The target is an EAL domain-containing protein from Tumebacillus.

Target sequence: MSTQSCQACAPTTGAGYAVRFFGEQNAHALQEWKNGDRFTPYRELDAATLWVPEHALAGLIDYFQAHMDSPHIQASPMSETDSDVHSEWKSLADIRQHHDAHWIDDVIADSRIKTHFQPIVSVQAGIAQVQGYEFLSRALETDGSLIPPYKMFEAARLRDRLFALDRVCRVNAVRQASQVGDKLAFVNFIPTAIYAPEHCLQTTLSEARATGVNPHNFVFEVVETDKVDSVEHLENILRYYRKHGFRYALDDVGQGYSTLEMVERLKPDFVKLDMHYVQGVKDDVGKQKAALDLLNTALSVGARPLAEGVETLEDWKWLVEAGYELFQGYLFGKPDAVPKEVSLALV

Starting minibinder sequence: DRERAERERRFLEEEADQIFEQILRNMSNGYHIEEYERLKRAAIRIRDELEENLFKAEANLELLTLLIRLKEGVREAERKAFERRYYRYYR

All structures and binding outcomes described here were predicted from models of the complex, and none was measured.

The first variant carried E15V, in helix 1 of the binder, and its predicted binding was reduced relative to the starting design. The glutamate had formed a salt bridge with target R20, made a hydrogen bond to target Q74 and rested against target W89. Valine, short and nonpolar, only grazed W89. Giving up these interactions probably outweighed a new contact between binder Y31 and target D226. The starting design remained the reference, the best design so far.

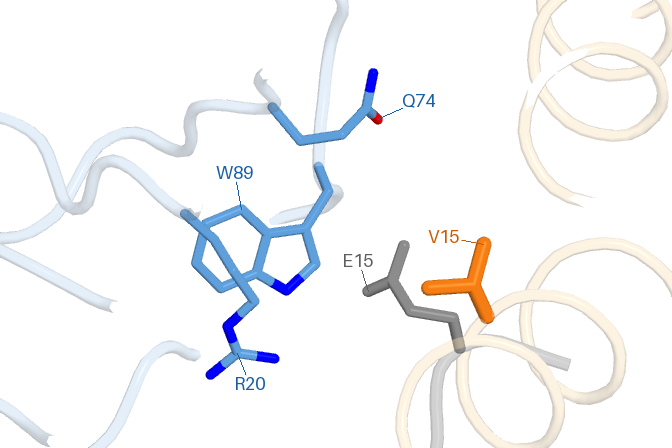
E15V near target R20, Q74 and W89, with the old side chain in gray, the new one in orange and target residues in blue. The close-ups each come from a single predicted structure, whose polar contacts are dashed; the discussion ignores those that don't recur across predictions.

I68L, in helix 3, left predicted binding unchanged. Isoleucine had made only glancing contact with target P71 and Q74, and leucine did the same. The two side chains share their size and hydrophobicity, so moving the branch point apparently mattered little. The reference was kept.

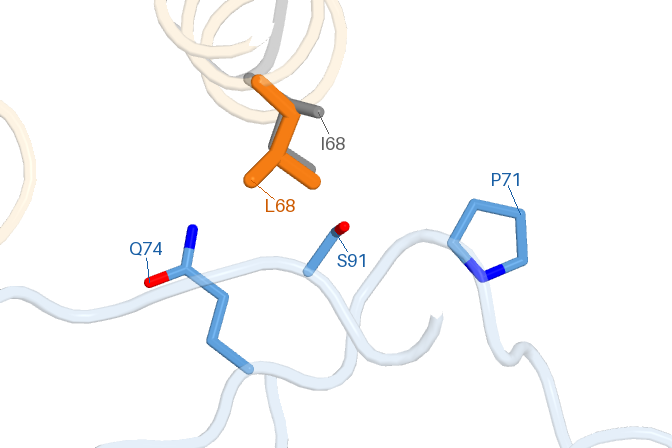
I68L beside target P71, Q74 and S91.

Y90M, at the end of helix 3, improved predicted binding. Like the tyrosine before it, methionine lay against the aromatic rings of target Y150 and F153. The differences appeared next door: binder Y89 gained a hydrogen bond to target D166 and a contact with I190, while binder R88 settled against target D251. A slimmer, flexible side chain may have preserved the hydrophobic contact while letting its neighbors seat more closely. This variant became the reference.

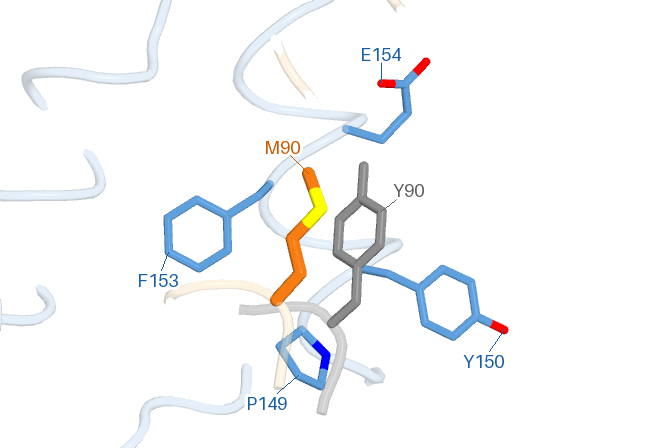
Y90M with target P149, Y150, F153 and E154.

Combining Y86K and R88K in helix 3 produced a large predicted loss, and the variant could not be placed reliably on the target. In the reference, binder Y86 had nestled against target L162, I190, V223 and E224, with a hydrogen bond to E224. Binder R88 had formed salt bridges with target D251, D274 and E308. Lysine retains the charge of arginine but is a poor substitute for an aromatic ring among hydrophobic residues. That made Y86K the likelier cause, although this pair alone could not establish it. Neither mutation was kept.

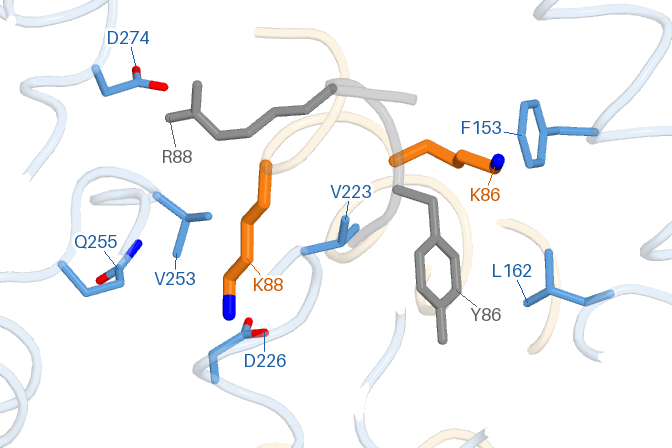
Y86K and R88K laid onto the reference pose, with target F153, L162, V223, D226, V253, Q255 and D274.

With R88K and Y89F together, the prediction was level with the reference. Lysine maintained the salt bridges to target D251, D274 and E308. Phenylalanine stayed against target F153, N188, I190 and V223 but, lacking a hydroxyl, lost the hydrogen bond to D166. Binder E15 also lost its hydrogen bond to target Q74. The ring at position 89 therefore seemed to matter more than its hydroxyl, at least in this combination. The reference stood.

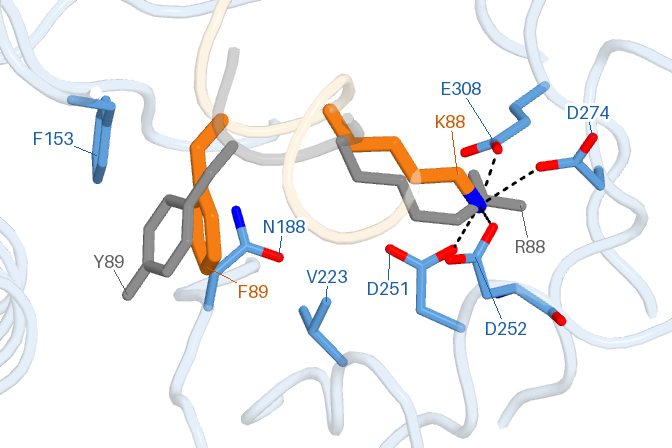
R88K and Y89F among target F153, N188, V223, D251, D252, D274 and E308.

A42E, in helix 2, scored far below the reference, with no dependable binding mode predicted. The alanine had made no sustained contact with the target, so the interface contacts did not explain the loss. One possibility is that a larger, charged side chain disturbed the packing of the binder's own helices. Alanine was retained.

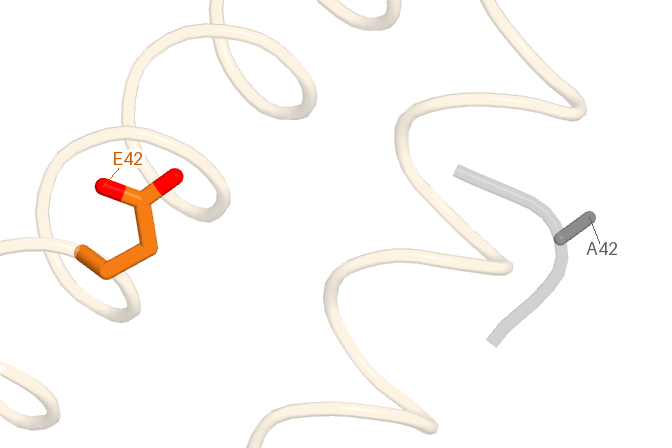
A42E laid onto the reference pose, with no target residue close enough to be drawn.

The variant with F11N in helix 1 and R88Y in helix 3 ranked far worse in the prediction, and its position on the target was uncertain. Binder F11 had leaned against target R20 and F22, offering a broad nonpolar face that asparagine cannot supply. Tyrosine at position 88 removed the positive charge that had paired with target D251, D274 and E308. Either change could have been damaging, and their effects could not be separated. Both were discarded.

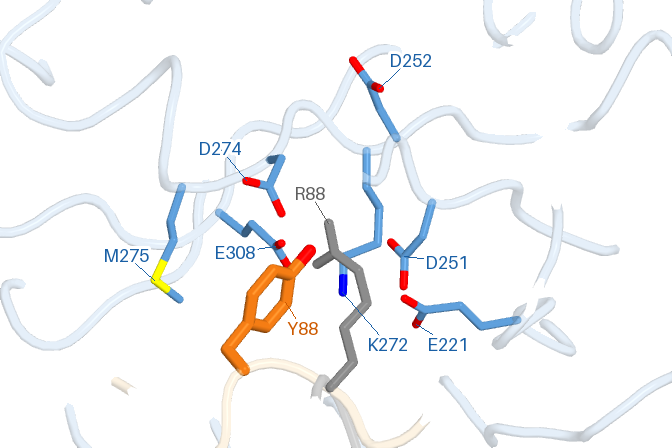
R88Y laid onto the reference pose, with target E221, D251, D252, K272, D274, M275 and E308.

F82V, in helix 3, sharply reduced predicted binding and left no well-defined complex. The phenylalanine had fitted against target F153, R157 and L162, a surface suited to a ring that can meet both hydrophobic groups and the flat face of an arginine. Valine is also nonpolar, but was probably too short to fill that space. The reference was retained.

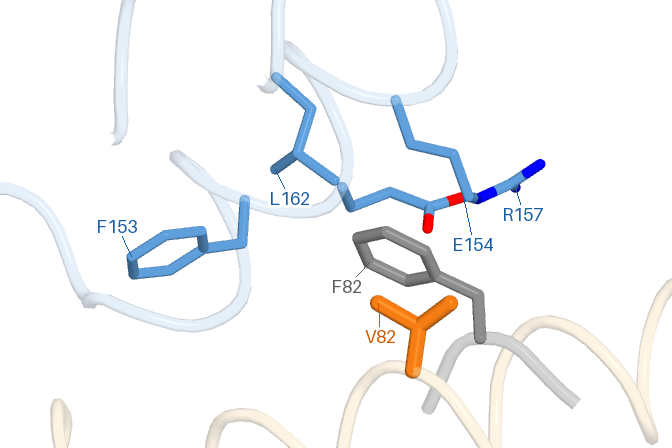
F82V facing target F153, E154, R157 and L162.

R88K on its own brought neither a predicted gain nor a loss. Lysine reproduced the arginine's salt bridges with target D251, D274 and E308, suggesting that this acidic site accepted either long, positive side chain. The result also pointed to Y86K as the main source of the loss when those two mutations were combined. Arginine stayed in the reference.

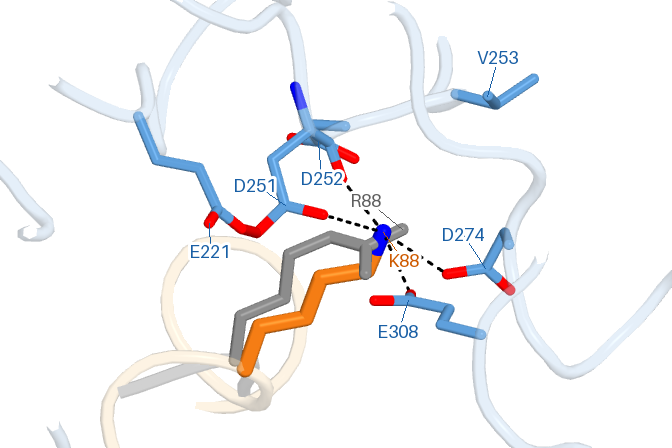
R88K with target E221, D251, D252, V253, D274 and E308.

Predicted binding was also unchanged by Q22N, in helix 1. The glutamine had only brushed target E88, and the shorter asparagine made no lasting contact. So marginal an interaction had presumably contributed little. The mutation was not carried forward.

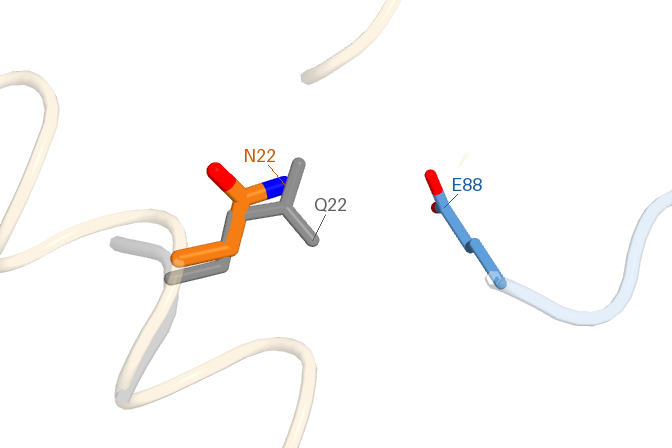
Q22N near target E88.

Y31L, in a binder loop, and F82Y, in helix 3, together came out far behind in the prediction, without a trustworthy placement on the target. Binder Y31 had made a hydrogen bond to target D226, which a leucine side chain cannot form. Tyrosine at position 82 kept the ring but added a polar hydroxyl near target F153, R157 and L162. Taken with F82V, this could mean that the site required a close match in shape and polarity, but Y31L might equally have been responsible. The reference did not change.

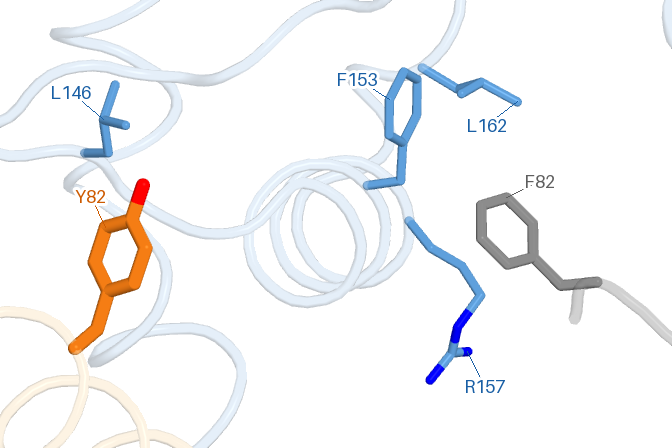
F82Y laid onto the reference pose, with target L146, F153, R157 and L162.

Pairing L54A, in a loop, with Y87R, in helix 3, gave a predicted gain. Neither leucine nor alanine at position 54 contacted the target persistently. At position 87, the tyrosine's hydrogen bond to target D274 became a salt bridge. An added positive charge beside an acidic surface was a plausible source of the gain, though neither mutation was tested alone.

Contacts also shifted farther away. Binder F11 came against target W89, binder I68 against target Q74, and binder R75 against target K90. Binder E15 lost its links to target R20 and Q74, so these were evidently dispensable here, whatever their part in the E15V result. This variant became the reference, with both mutations added to Y90M.

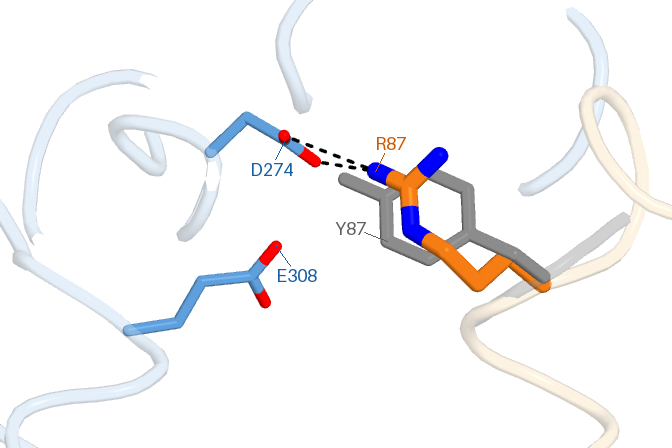
Y87R beside target D274 and E308.

I33L in helix 2, combined with A59N in helix 3, ranked about the same as the new reference in the prediction. Neither position engaged the target consistently, before or after mutation. Binder Y31 no longer rested against target D226, at no apparent cost. The pair was not adopted.

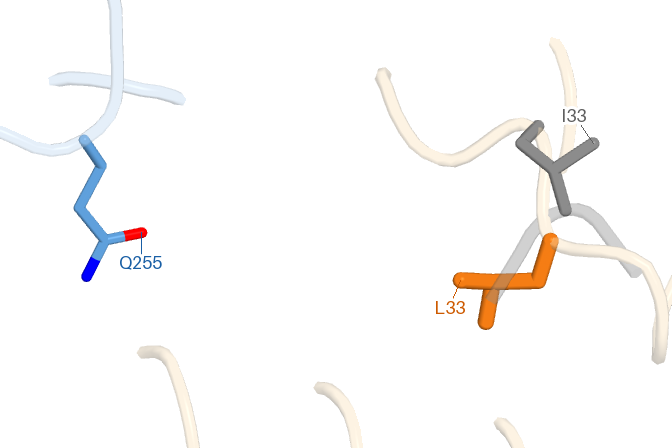
I33L with target Q255.

A59N alone likewise made no difference to predicted binding. Position 59 remained out of steady contact, and although binder Y31 lost its hydrogen bond to target D226, the variant held its rank. That bond thus appeared nonessential in this design, and I33L had probably been neutral too. The reference was kept.

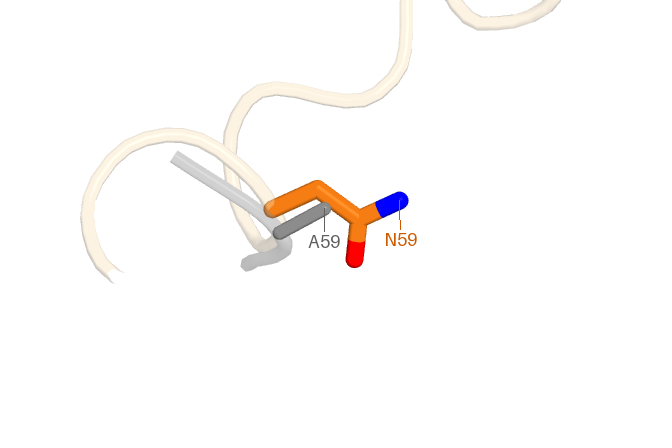
A59N, with no target residue close enough to be drawn.

E58P, in helix 3, scored below the reference in predicted binding. Neither residue made sustained contact with the target, but proline lacks a backbone amide hydrogen and restricts backbone geometry, so it may have altered how the helix was presented. Consistent with a shift, binder F11 and I68 lost their contacts with target W89 and Q74, respectively, and binder R88 lost a salt bridge to target E221. New contacts from binder R75 to target D94, and from binder R88 to the backbone of target D252, apparently did not compensate. Glutamate was retained.

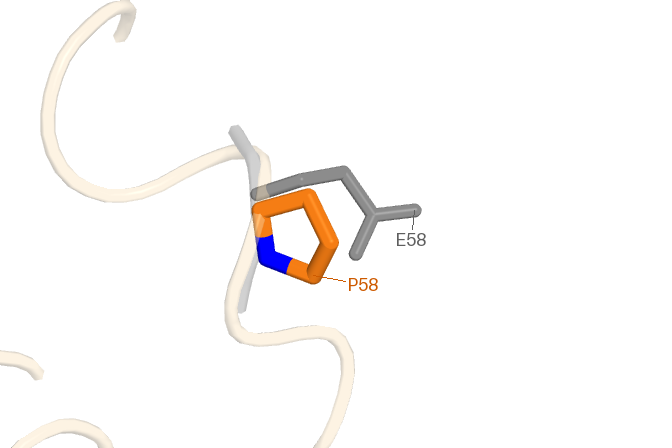
E58P, with no target residue near enough to be shown.

The best design overall carried L54A, Y87R and Y90M. It ranked far better than the starting design in predicted binding, and its interface was modeled with confidence.

Final sequence: DRERAERERRFLEEEADQIFEQILRNMSNGYHIEEYERLKRAAIRIRDELEENAFKAEANLELLTLLIRLKEGVREAERKAFERRYRRYMR

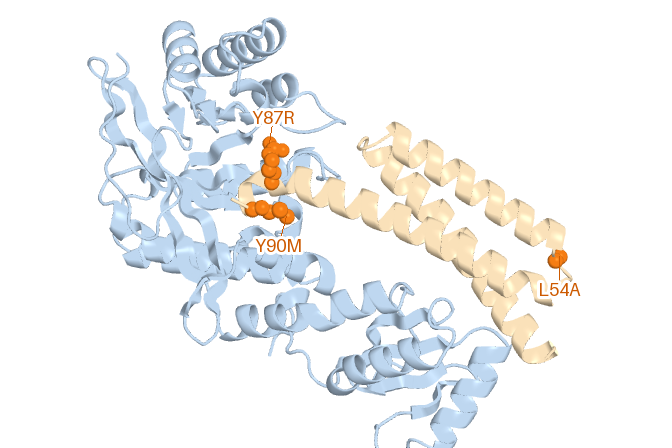
The whole final complex, with the target in pale blue, the binder in pale orange and side chains that differ from the start as orange spheres.

For this target, the predictions favored a binder that presented both nonpolar and positive side chains at the end of helix 3. The preferred nonpolar set was phenylalanine at 82 against target F153, R157 and L162; tyrosine at 86 against L162, I190 and V223; an aromatic ring at 89 against F153, N188, I190 and V223; and methionine rather than tyrosine at 90 against Y150 and F153. Arginine or lysine at 88 suited the acidic cluster around target D251 and E308, and arginine at 87, paired with D274, was favored in combination with L54A. A second patch, around target F22, was covered by binder E8, F11, L61 and L64, although their separate contributions were not established.

The predictions argued against valine at 15 or 82, lysine at 86 (by inference from a paired mutation), and, away from the interface, glutamate at 42 or proline at 58. The pairs F11N with R88Y and Y31L with F82Y were also strongly disfavored. Modest substitutions at the peripheral positions 22, 33, 59 and 68 were tolerated but offered no predicted gain.